Mutations in a nanobody designed against a GGDEF domain-containing protein

The target was a GGDEF domain-containing protein from Bacillales, possibly a single domain of it: MPFTVILVDIEFFKKVNDTYGHHNGDQLLMHVIKVCQTQLKEGMLFTRYGGEEFVLALKGRTGLEGEELANQLRRHVEARPLITTEGVISVTLSSGVAEATKATEETLYQLLNKADQALYSAKREGRNQVRVYSEIIYLTNLN

The starting nanobody, numbered sequentially rather than by an antibody scheme, was: DVQLVESGGGLVQPGGSLRLSCAASESPFSSPYTAWYRQGPGEQRELVAVILRGGTPWYADSVKGRFTISRDNAKNMVYLLMSNLRPEDTAVYYCNRSNDGPWGQGTQVTVSS

In silico complex, binder last:
């Protein structure tokens, strides 16, 4: 049974806090969570992983299905800015996807580390995109 | 690279109407939204109305029911129809399509009484 994780990052969140203050940054976090939750199906776990990072855990889904969902989230967030009395706050998401292809031998930590490497690649290659972990792709994207 | 130009401002009596225009000089693709802001004398710029790519509008409480934002995609234009204008609507009005985009010159609306 496949198991996939997605590590999602809100691009330039510090800039939002610096420009619009911490209150509006908190509102933006809640807005992004709400938009993403409307796209989730039963059995998908969605949780905060850090200040501006989120994790999805997809039991029974492949890395390709994870990539499709991550792009769906990315498009929905980009299309739905947070509207405040002070202005319109737009953000984008970058995501890294990793699939556990061995049954139960790979730890969640190891899988998240792979997703993090894919996320790093997404950020380096222009942001606002999704990358899927691959041993070959990882090696070719170091430069 | 969308360059926006505001027009349609002027002097109007209280209760009057004006239609502002926001023209894009080029670009075949649209941003996720277009917004109107205004800045009164000695005041900070404030958000007035937004139209999302899908056409859904949003209005500040102070103008809801009096202002209507609309879009003509064929002409690459966004409009702000302002009705029942009040002295407090006096401001320079700006349109914008990005968090960080440079602001245009705006268009002055003066509601005199």
């Amino acid at each position: 049974m496949p198991f996939t994780v997605i590590l999602v990052d809100i691009e330039f969140f510090k800039k939002v806090n610096d420009t619009y203050g911490h209150h509006n940054g908190d509102q933006l976090l809640m807005h992004v969570i709400k938009v993403c939750q409307t796209q989730l199906k039963e059995g998908m776990l969605f949780t905060r992983y850090g200040g501006e990072e989120f994790v999805l855990a997809l039991k029974g889904r492949t890395g390709l299905e994870g990539e499709e969902l991550a792009n769906q989230l990315r498009r929905h967030v980009e299309a739905r800015p947070l509207i405040t009395t002070e202005g319109v706050i737009s953000v984008t998401l970058s995501s890294g996807v990793a699939e556990a292809t061995k049954a139960t031998e790979e730890t969640l930590y190891q899988l998240l580390n792979k997703a993090d490497q894919a996320l790093y690649s997404a950020k380096r290659e222009g942001r606002n995109q999704v990358r899927v972990y691959s041993e070959i792709i990882y090696l070719t994207n170091l430069n | 690279d969308v360059q926006l130009v505001e027009s349609g401002g002027g002097l109007v009596q209280p209760g009057g109407s004006l239609r502002l225009s926001c023209a894009a000089s080029e670009s075949p693709f649209s941003s996720p939204y277009t917004a109107w802001y205004r800045q009164g004398p000695g005041e900070q710029r404030e958000l007035v109305a937004v139209i999302l790519r899908g056409g859904t509008p949003w209005y500040a409480d102070s103008v809801k029911g009096r202002f209507t934002i609309s879009r003509d995609n064929a002409k690459n234009m966004v409009y702000l129809l302002m009705s029942n204008l009040r002295p407090e609507d006096t401001a320079v009005y700006y349109c914008n399509r990005s968090n960080d985009g440079p602001w245009g010159q705006g268009t002055q609306v003066t509601v005199s009484s």

All structures and binding effects described here were computed, and none was measured.

Round 1. The mutation was Y to L at position 33 in CDR1, where the tyrosine lay against target P81 and V88. The predicted binding outlook was strongly negative, and the starting design remained the parent. The variant could not be placed on the target with confidence, so its contacts were unknown. Leucine is hydrophobic but shorter and branched, and it probably could not replace the broad, flat face that an aromatic ring offers to proline and valine.

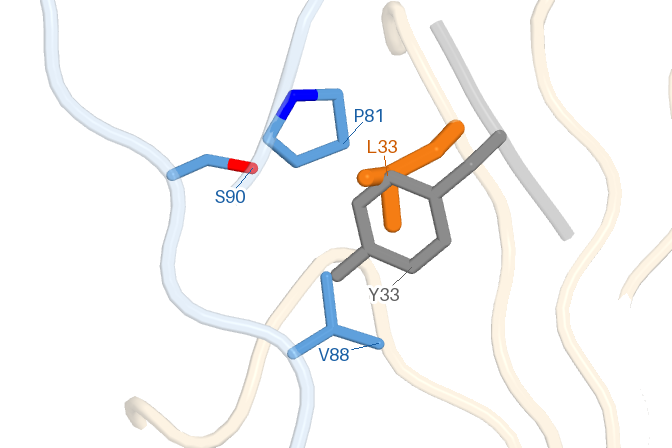
Y to L at position 33, with the old side chain in gray, the new one in orange and target P81, V88 and S90 in blue. Each close-up shows one of several predicted models, with close polar atoms joined by dashes; the text goes by what most predictions agree on, which may be fewer bonds.

Round 2. D to F at position 100 replaced a CDR3 aspartate that formed a salt bridge with target K15. In the prediction, the variant looked like a far better binder than the parent, and it became the new parent. The phenylalanine rested against target K15, V16, T19 and Y20, all in a helix. Binder Y33 also gained contact with target S90, and the backbone of binder N99 formed a hydrogen bond to target Y20. Covering the nonpolar parts of this helix was probably worth more than an ion pair that had to compete with water.

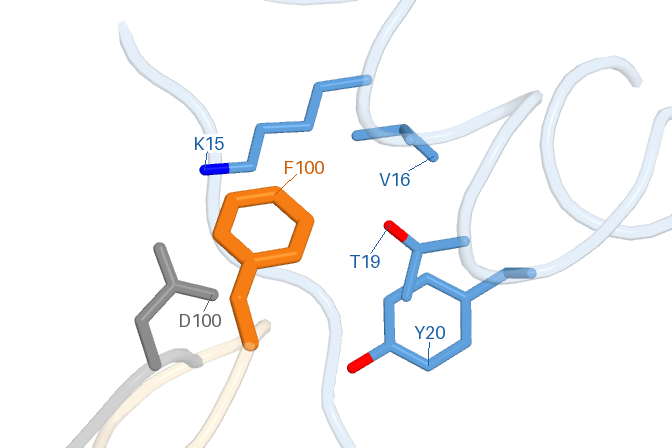
D to F at position 100, with target K15, V16, T19 and Y20.

Round 3. W to Y at position 58 altered a CDR2 residue that leaned on target I83. The bottom line was that predicted binding was essentially unaffected, and the parent was kept. Tyrosine met the same isoleucine, suggesting that a single aromatic ring was enough for this contact.

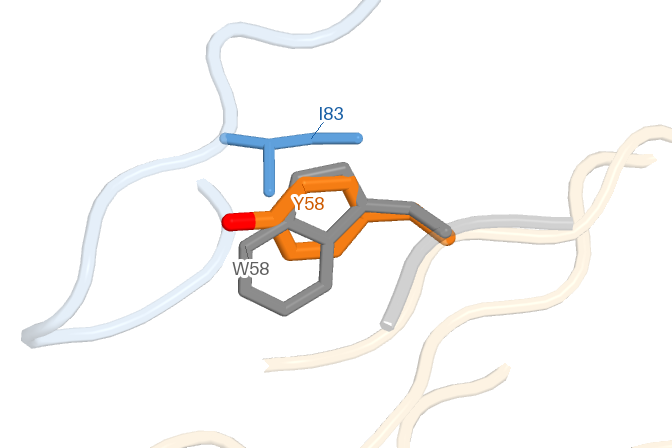
W to Y at position 58, beside target I83.

Round 4. Y to F at position 33 removed the hydroxyl from the CDR1 ring that contacted target P81, V88 and S90. The computed outlook for binding was neutral, and the mutation was not carried forward. Phenylalanine stayed against target V88 and S90, although the P81 contact dropped away. Taken with round 1, this suggested that the ring mattered and its hydroxyl was dispensable.

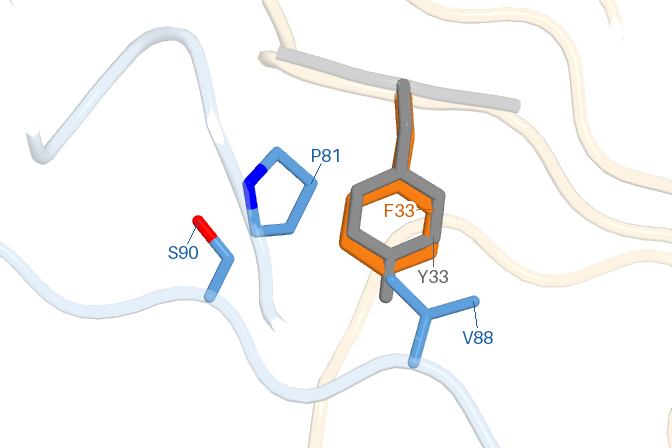
Y to F at position 33, with target P81, V88 and S90.

Round 5. A to Q at position 35 lengthened a CDR1 side chain that only grazed target V88. The modelled variant looked like a much worse binder than the parent and was set aside. No reliable bound arrangement emerged. The alanine's slight contact did not necessarily mean that there was free space around it, and a longer, polar side chain may have crowded the interface.

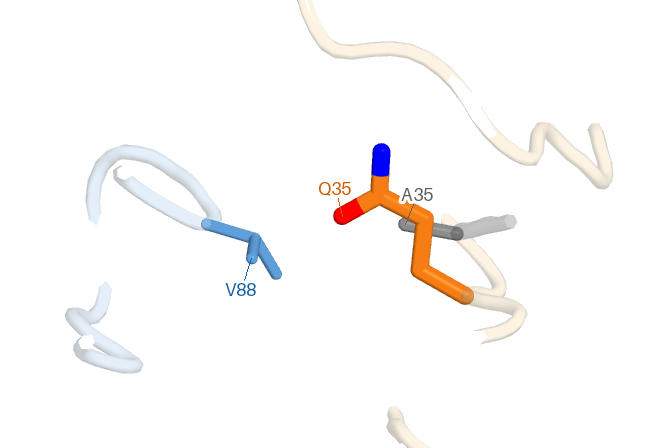
A to Q at position 35, near target V88.

Round 6. Three mutations were combined: P to E at position 32 in CDR1, W to L at position 58 in CDR2 and F to Q at position 100 in CDR3. The proline had brushed target E78 and S90, the tryptophan had met target I83, and the phenylalanine had covered target K15, V16, T19 and Y20. The net result was much poorer predicted binding, so the parent stood. The complex was too uncertain for contacts to be assigned. The loss of two aromatic side chains or a new negative charge near target E78 could have contributed, but the effects could not be separated.

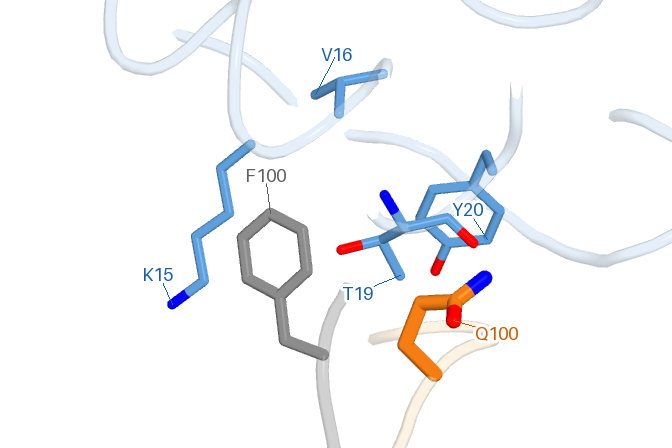
F to Q at position 100, with the variant superimposed on the parent's pose and target K15, V16, T19 and Y20 drawn.

Round 7. This round joined Y to Q at position 33, L to F at position 52 and N to Q at position 99, one in each CDR. Binder Y33 had contacted target P81, V88 and S90, and binder L52 had shared P81. Binder N99 had lain against target I89 and S90, with hydrogen bonds to the S90 backbone and, through its own backbone, to target Y20. The expected effect on binding was strongly negative, and the parent was retained. No dependable pose was obtained. Losing the ring at position 33 was a plausible cause in light of round 1, although either of the other mutations might also have hurt.

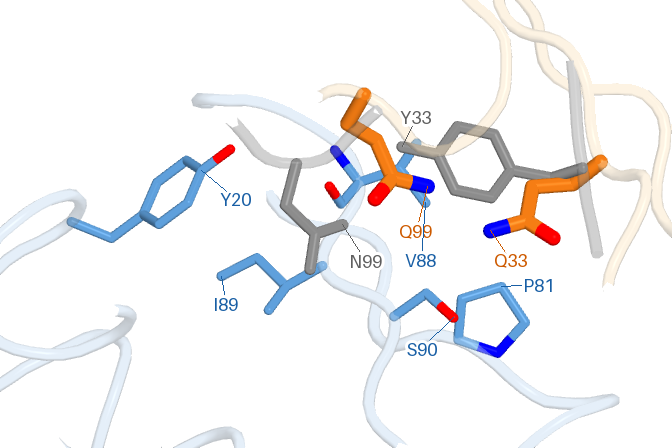
N to Q at position 99 and Y to Q at position 33, with the variant overlaid on the parent's pose beside target Y20, P81, V88, I89 and S90.

Round 8. A to W at position 35 put a large aromatic group in place of the CDR1 methyl that lightly touched target V88. This variant was predicted to be a far worse binder than the parent and was dropped. Its position on the target could not be established. Because polar glutamine and largely nonpolar tryptophan fared alike here, size was a likelier explanation than polarity.

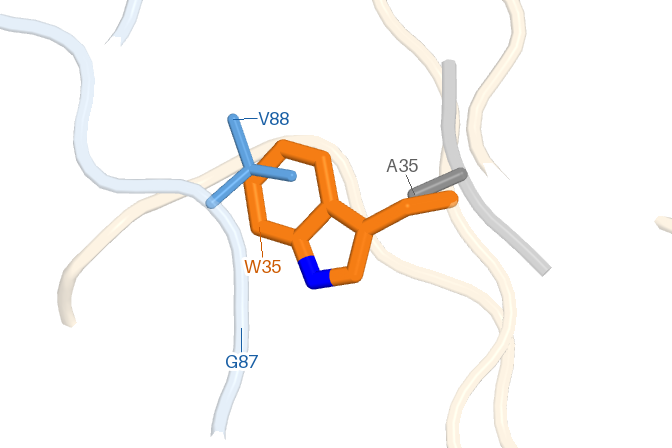
A to W at position 35, with target G87 and V88.

Round 9. N to T at position 99 changed the CDR3 residue that contacted target I89 and S90 and made hydrogen bonds with target Y20 and the S90 backbone. The bottom line was improved predicted binding, and the variant became the parent. Threonine preserved both hydrogen bonds and sat against target Y20 and I89. Next to it, binder F100 gave up its contact with target Y20 and reached target F12. The compact, branched threonine may have fitted this spot more closely, adding nonpolar surface while letting the neighbouring ring settle differently.

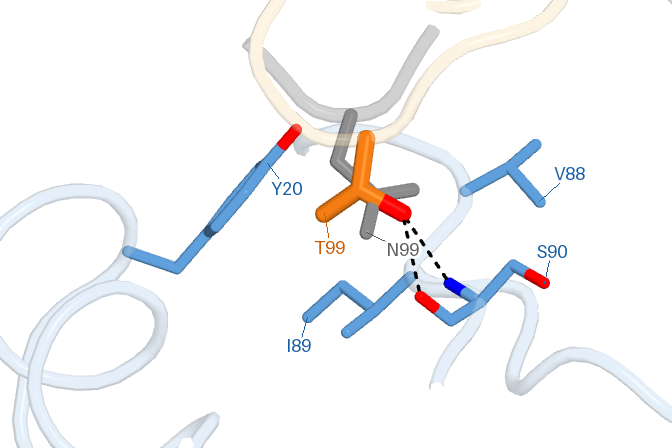
N to T at position 99, with target Y20, V88, I89 and S90.

Round 10. The mutations were Y to F at position 33 in CDR1, together with G to D at position 54 and P to L at position 57 in CDR2. The tyrosine had touched target P81, V88 and S90, whereas neither CDR2 residue had a persistent contact. The predicted binding outlook was positive, and all three mutations passed into the new parent. Binder F33 kept the tyrosine's contacts, D54 formed a salt bridge with target R80, and L57 found no lasting partner. A hydrogen bond also appeared between the backbones of binder framework residue L47 and target T85. The salt bridge was an attractive explanation, since the mutation at position 33 had been neutral in round 4, but no variant isolated it from the loss of proline at position 57.

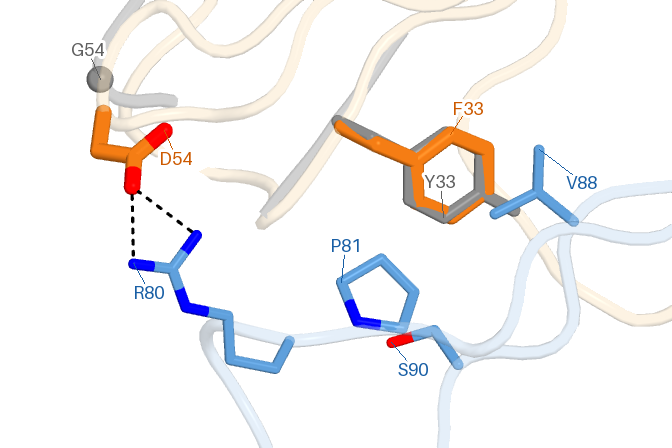
Y to F at position 33 and G to D at position 54, with target R80, P81, V88 and S90.

Round 11. L to W at position 52 enlarged a CDR2 side chain that rested on target P81. As modelled, the variant looked like a much worse binder than the parent, and it was not kept. Tryptophan reached both P81 and I83 of the target, but the backbone hydrogen bond between binder L47 and target T85 disappeared. The bulky ring may have shifted the nanobody, gaining a local contact at the expense of the wider fit.

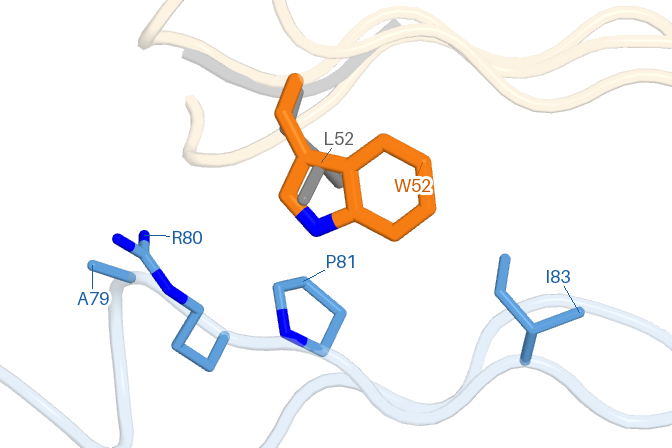
L to W at position 52, with target A79, R80, P81 and I83.

Round 12. P to R at position 32 replaced the CDR1 proline that made glancing contact with target E78 and S90. The result was poorer computed binding, leaving the parent unchanged. Arginine made no consistent contact with the target, despite the nearby glutamate. The contacts did little to explain the decline, though the rigid proline may have helped to shape the loop.

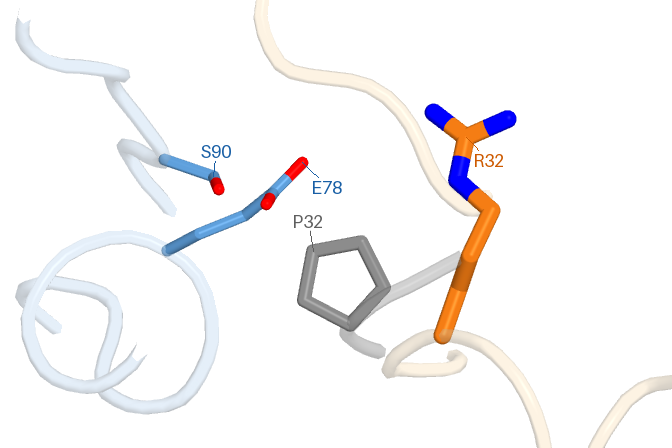
P to R at position 32, near target E78 and S90.

Round 13. P to L at position 32 and F to Y at position 33 in CDR1 were combined with V to K at position 50 in CDR2. The proline had skimmed target E78 and S90, the phenylalanine had covered target P81, V88 and S90, and the valine had nestled against target I83 and V88. The outlook for binding was computed to be strongly negative, and the parent stayed. No trustworthy complex was available to inspect. A charged lysine against two hydrophobic target residues was a likely liability, and losing the proline may have added to it. Tyrosine at position 33 had been tolerated in earlier parents.

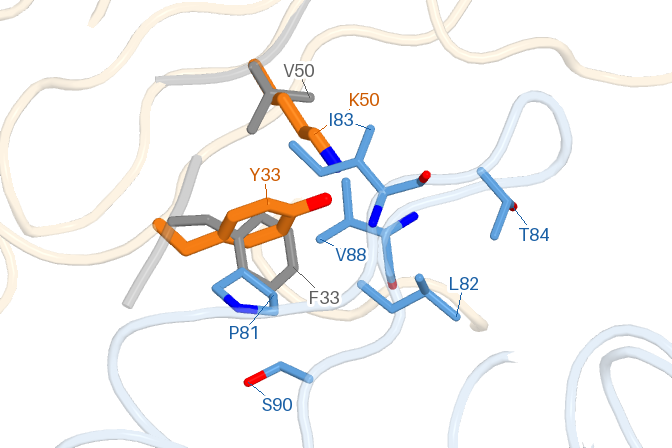
F to Y at position 33 and V to K at position 50, with the variant placed on the parent's pose beside target P81, L82, I83, T84, V88 and S90.

Round 14. F to Y at position 33 in CDR1 accompanied T to M at position 99 and F to E at position 100 in CDR3. Binder F33 had contacted target P81, V88 and S90, binder T99 had engaged target Y20, I89 and the S90 backbone, and binder F100 had lain against target F12, K15, V16 and T19. The variant looked like a worse binder than the parent in the prediction and was discarded. Tyrosine retained only target V88. Methionine touched target Y20, G87 and V88 but lacked the threonine's hydrogen bonds, and glutamate scarcely reached target K15. The bond between binder L47 and target T85 was also lost. Uncovering the helix and losing hydrogen bonds probably both mattered, although no single mutation could be blamed.

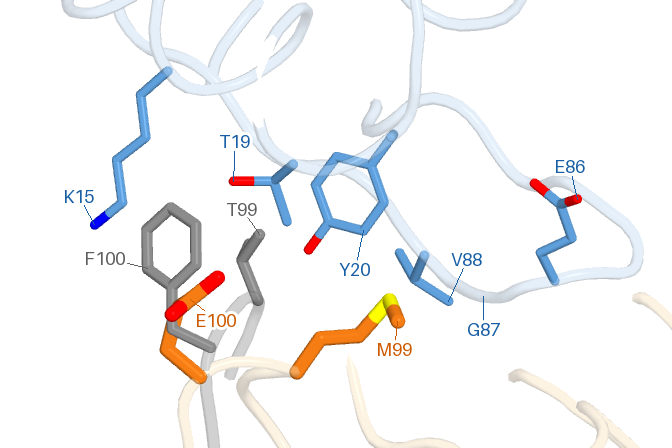
T to M at position 99 and F to E at position 100, with the parent superimposed on the variant's pose and target K15, T19, Y20, E86, G87 and V88 drawn.

Round 15. W to Y at position 58 was tried in the current parent, where the CDR2 tryptophan still lay against target I83. On balance, predicted binding was about the same, and tryptophan was retained. Tyrosine maintained the contact, as in round 3, again suggesting that either ring could cover the isoleucine.

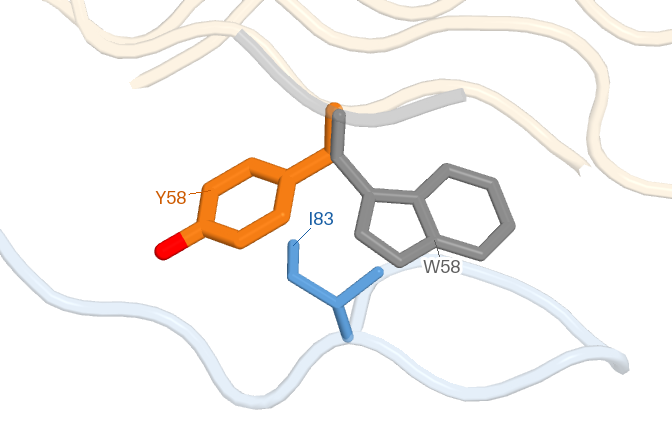
W to Y at position 58, with target I83.

Round 16. The mutations were P to I at position 32, W to H at position 58 and T to K at position 99, one in each CDR. The proline had marginally touched target E78 and S90, the tryptophan had contacted target I83, and the threonine had engaged target Y20, I89 and the S90 backbone. The predicted binding outlook was strongly negative, and the parent was kept. The variant had no well-defined placement on the target. A long, charged lysine may have fitted poorly in the threonine's site, but the more polar ring at position 58 and the missing proline were also possible causes.

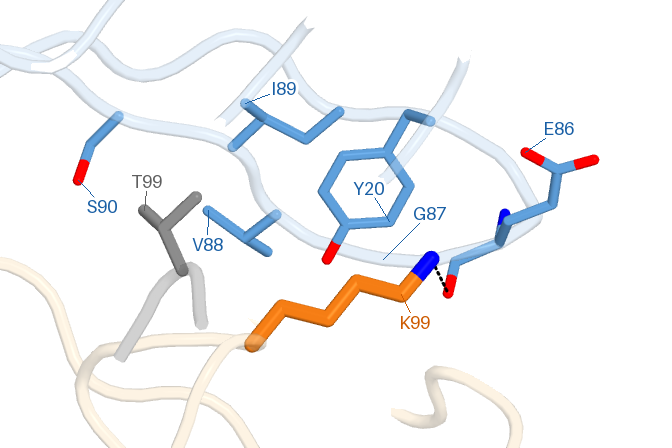
T to K at position 99, with target Y20, E86, G87, V88, I89 and S90.

The best design overall came from round 10. It carried Y to F at position 33, G to D at position 54, P to L at position 57, N to T at position 99 and D to F at position 100. It was predicted to bind far better than the starting nanobody, and its interface was modelled with confidence.

Its sequence was: DVQLVESGGGLVQPGGSLRLSCAASESPFSSPFTAWYRQGPGEQRELVAVILRDGTLWYADSVKGRFTISRDNAKNMVYLLMSNLRPEDTAVYYCNRSTFGPWGQGTQVTVSS

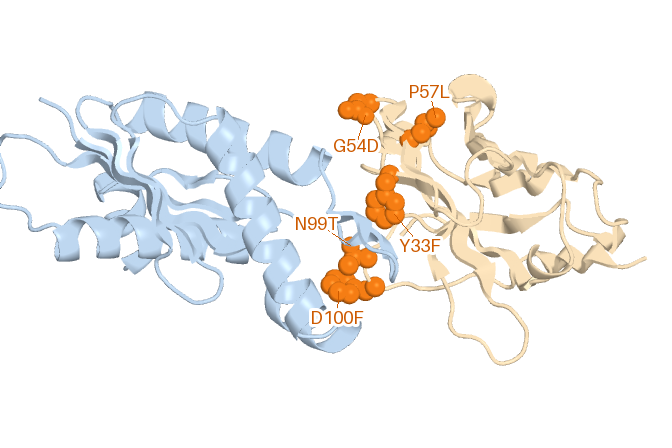
The whole final complex, with the target in pale blue, the nanobody in pale orange and the side chains that differ from the start as orange spheres.

The predictions favored a binder that covered two largely nonpolar surfaces of this target. Around target P81, I83 and V88, they favored an aromatic ring at binder position 33 (F or Y) and another at position 58 (W or Y), alongside the moderately sized hydrophobic residues V50 and L52. On the surface formed by target F12, K15, V16 and T19, they strongly favored phenylalanine over aspartate at position 100. Beside it, threonine was preferred at position 99, where it combined close packing with hydrogen bonds to target Y20 and the S90 backbone. Binder framework residues Y37 and L47, which were never varied, made hydrogen bonds to the target backbone at V88 and T85, respectively. Binder D54 paired with target R80, although its separate contribution remained untested.

The predictions disfavored leucine at position 33, large side chains in place of the alanine at position 35, tryptophan at position 52 and arginine in place of the proline at position 32. Less directly, because the evidence came from combined mutations, they also argued against lysine at position 50, long side chains at position 99, and glutamine or glutamate at position 100.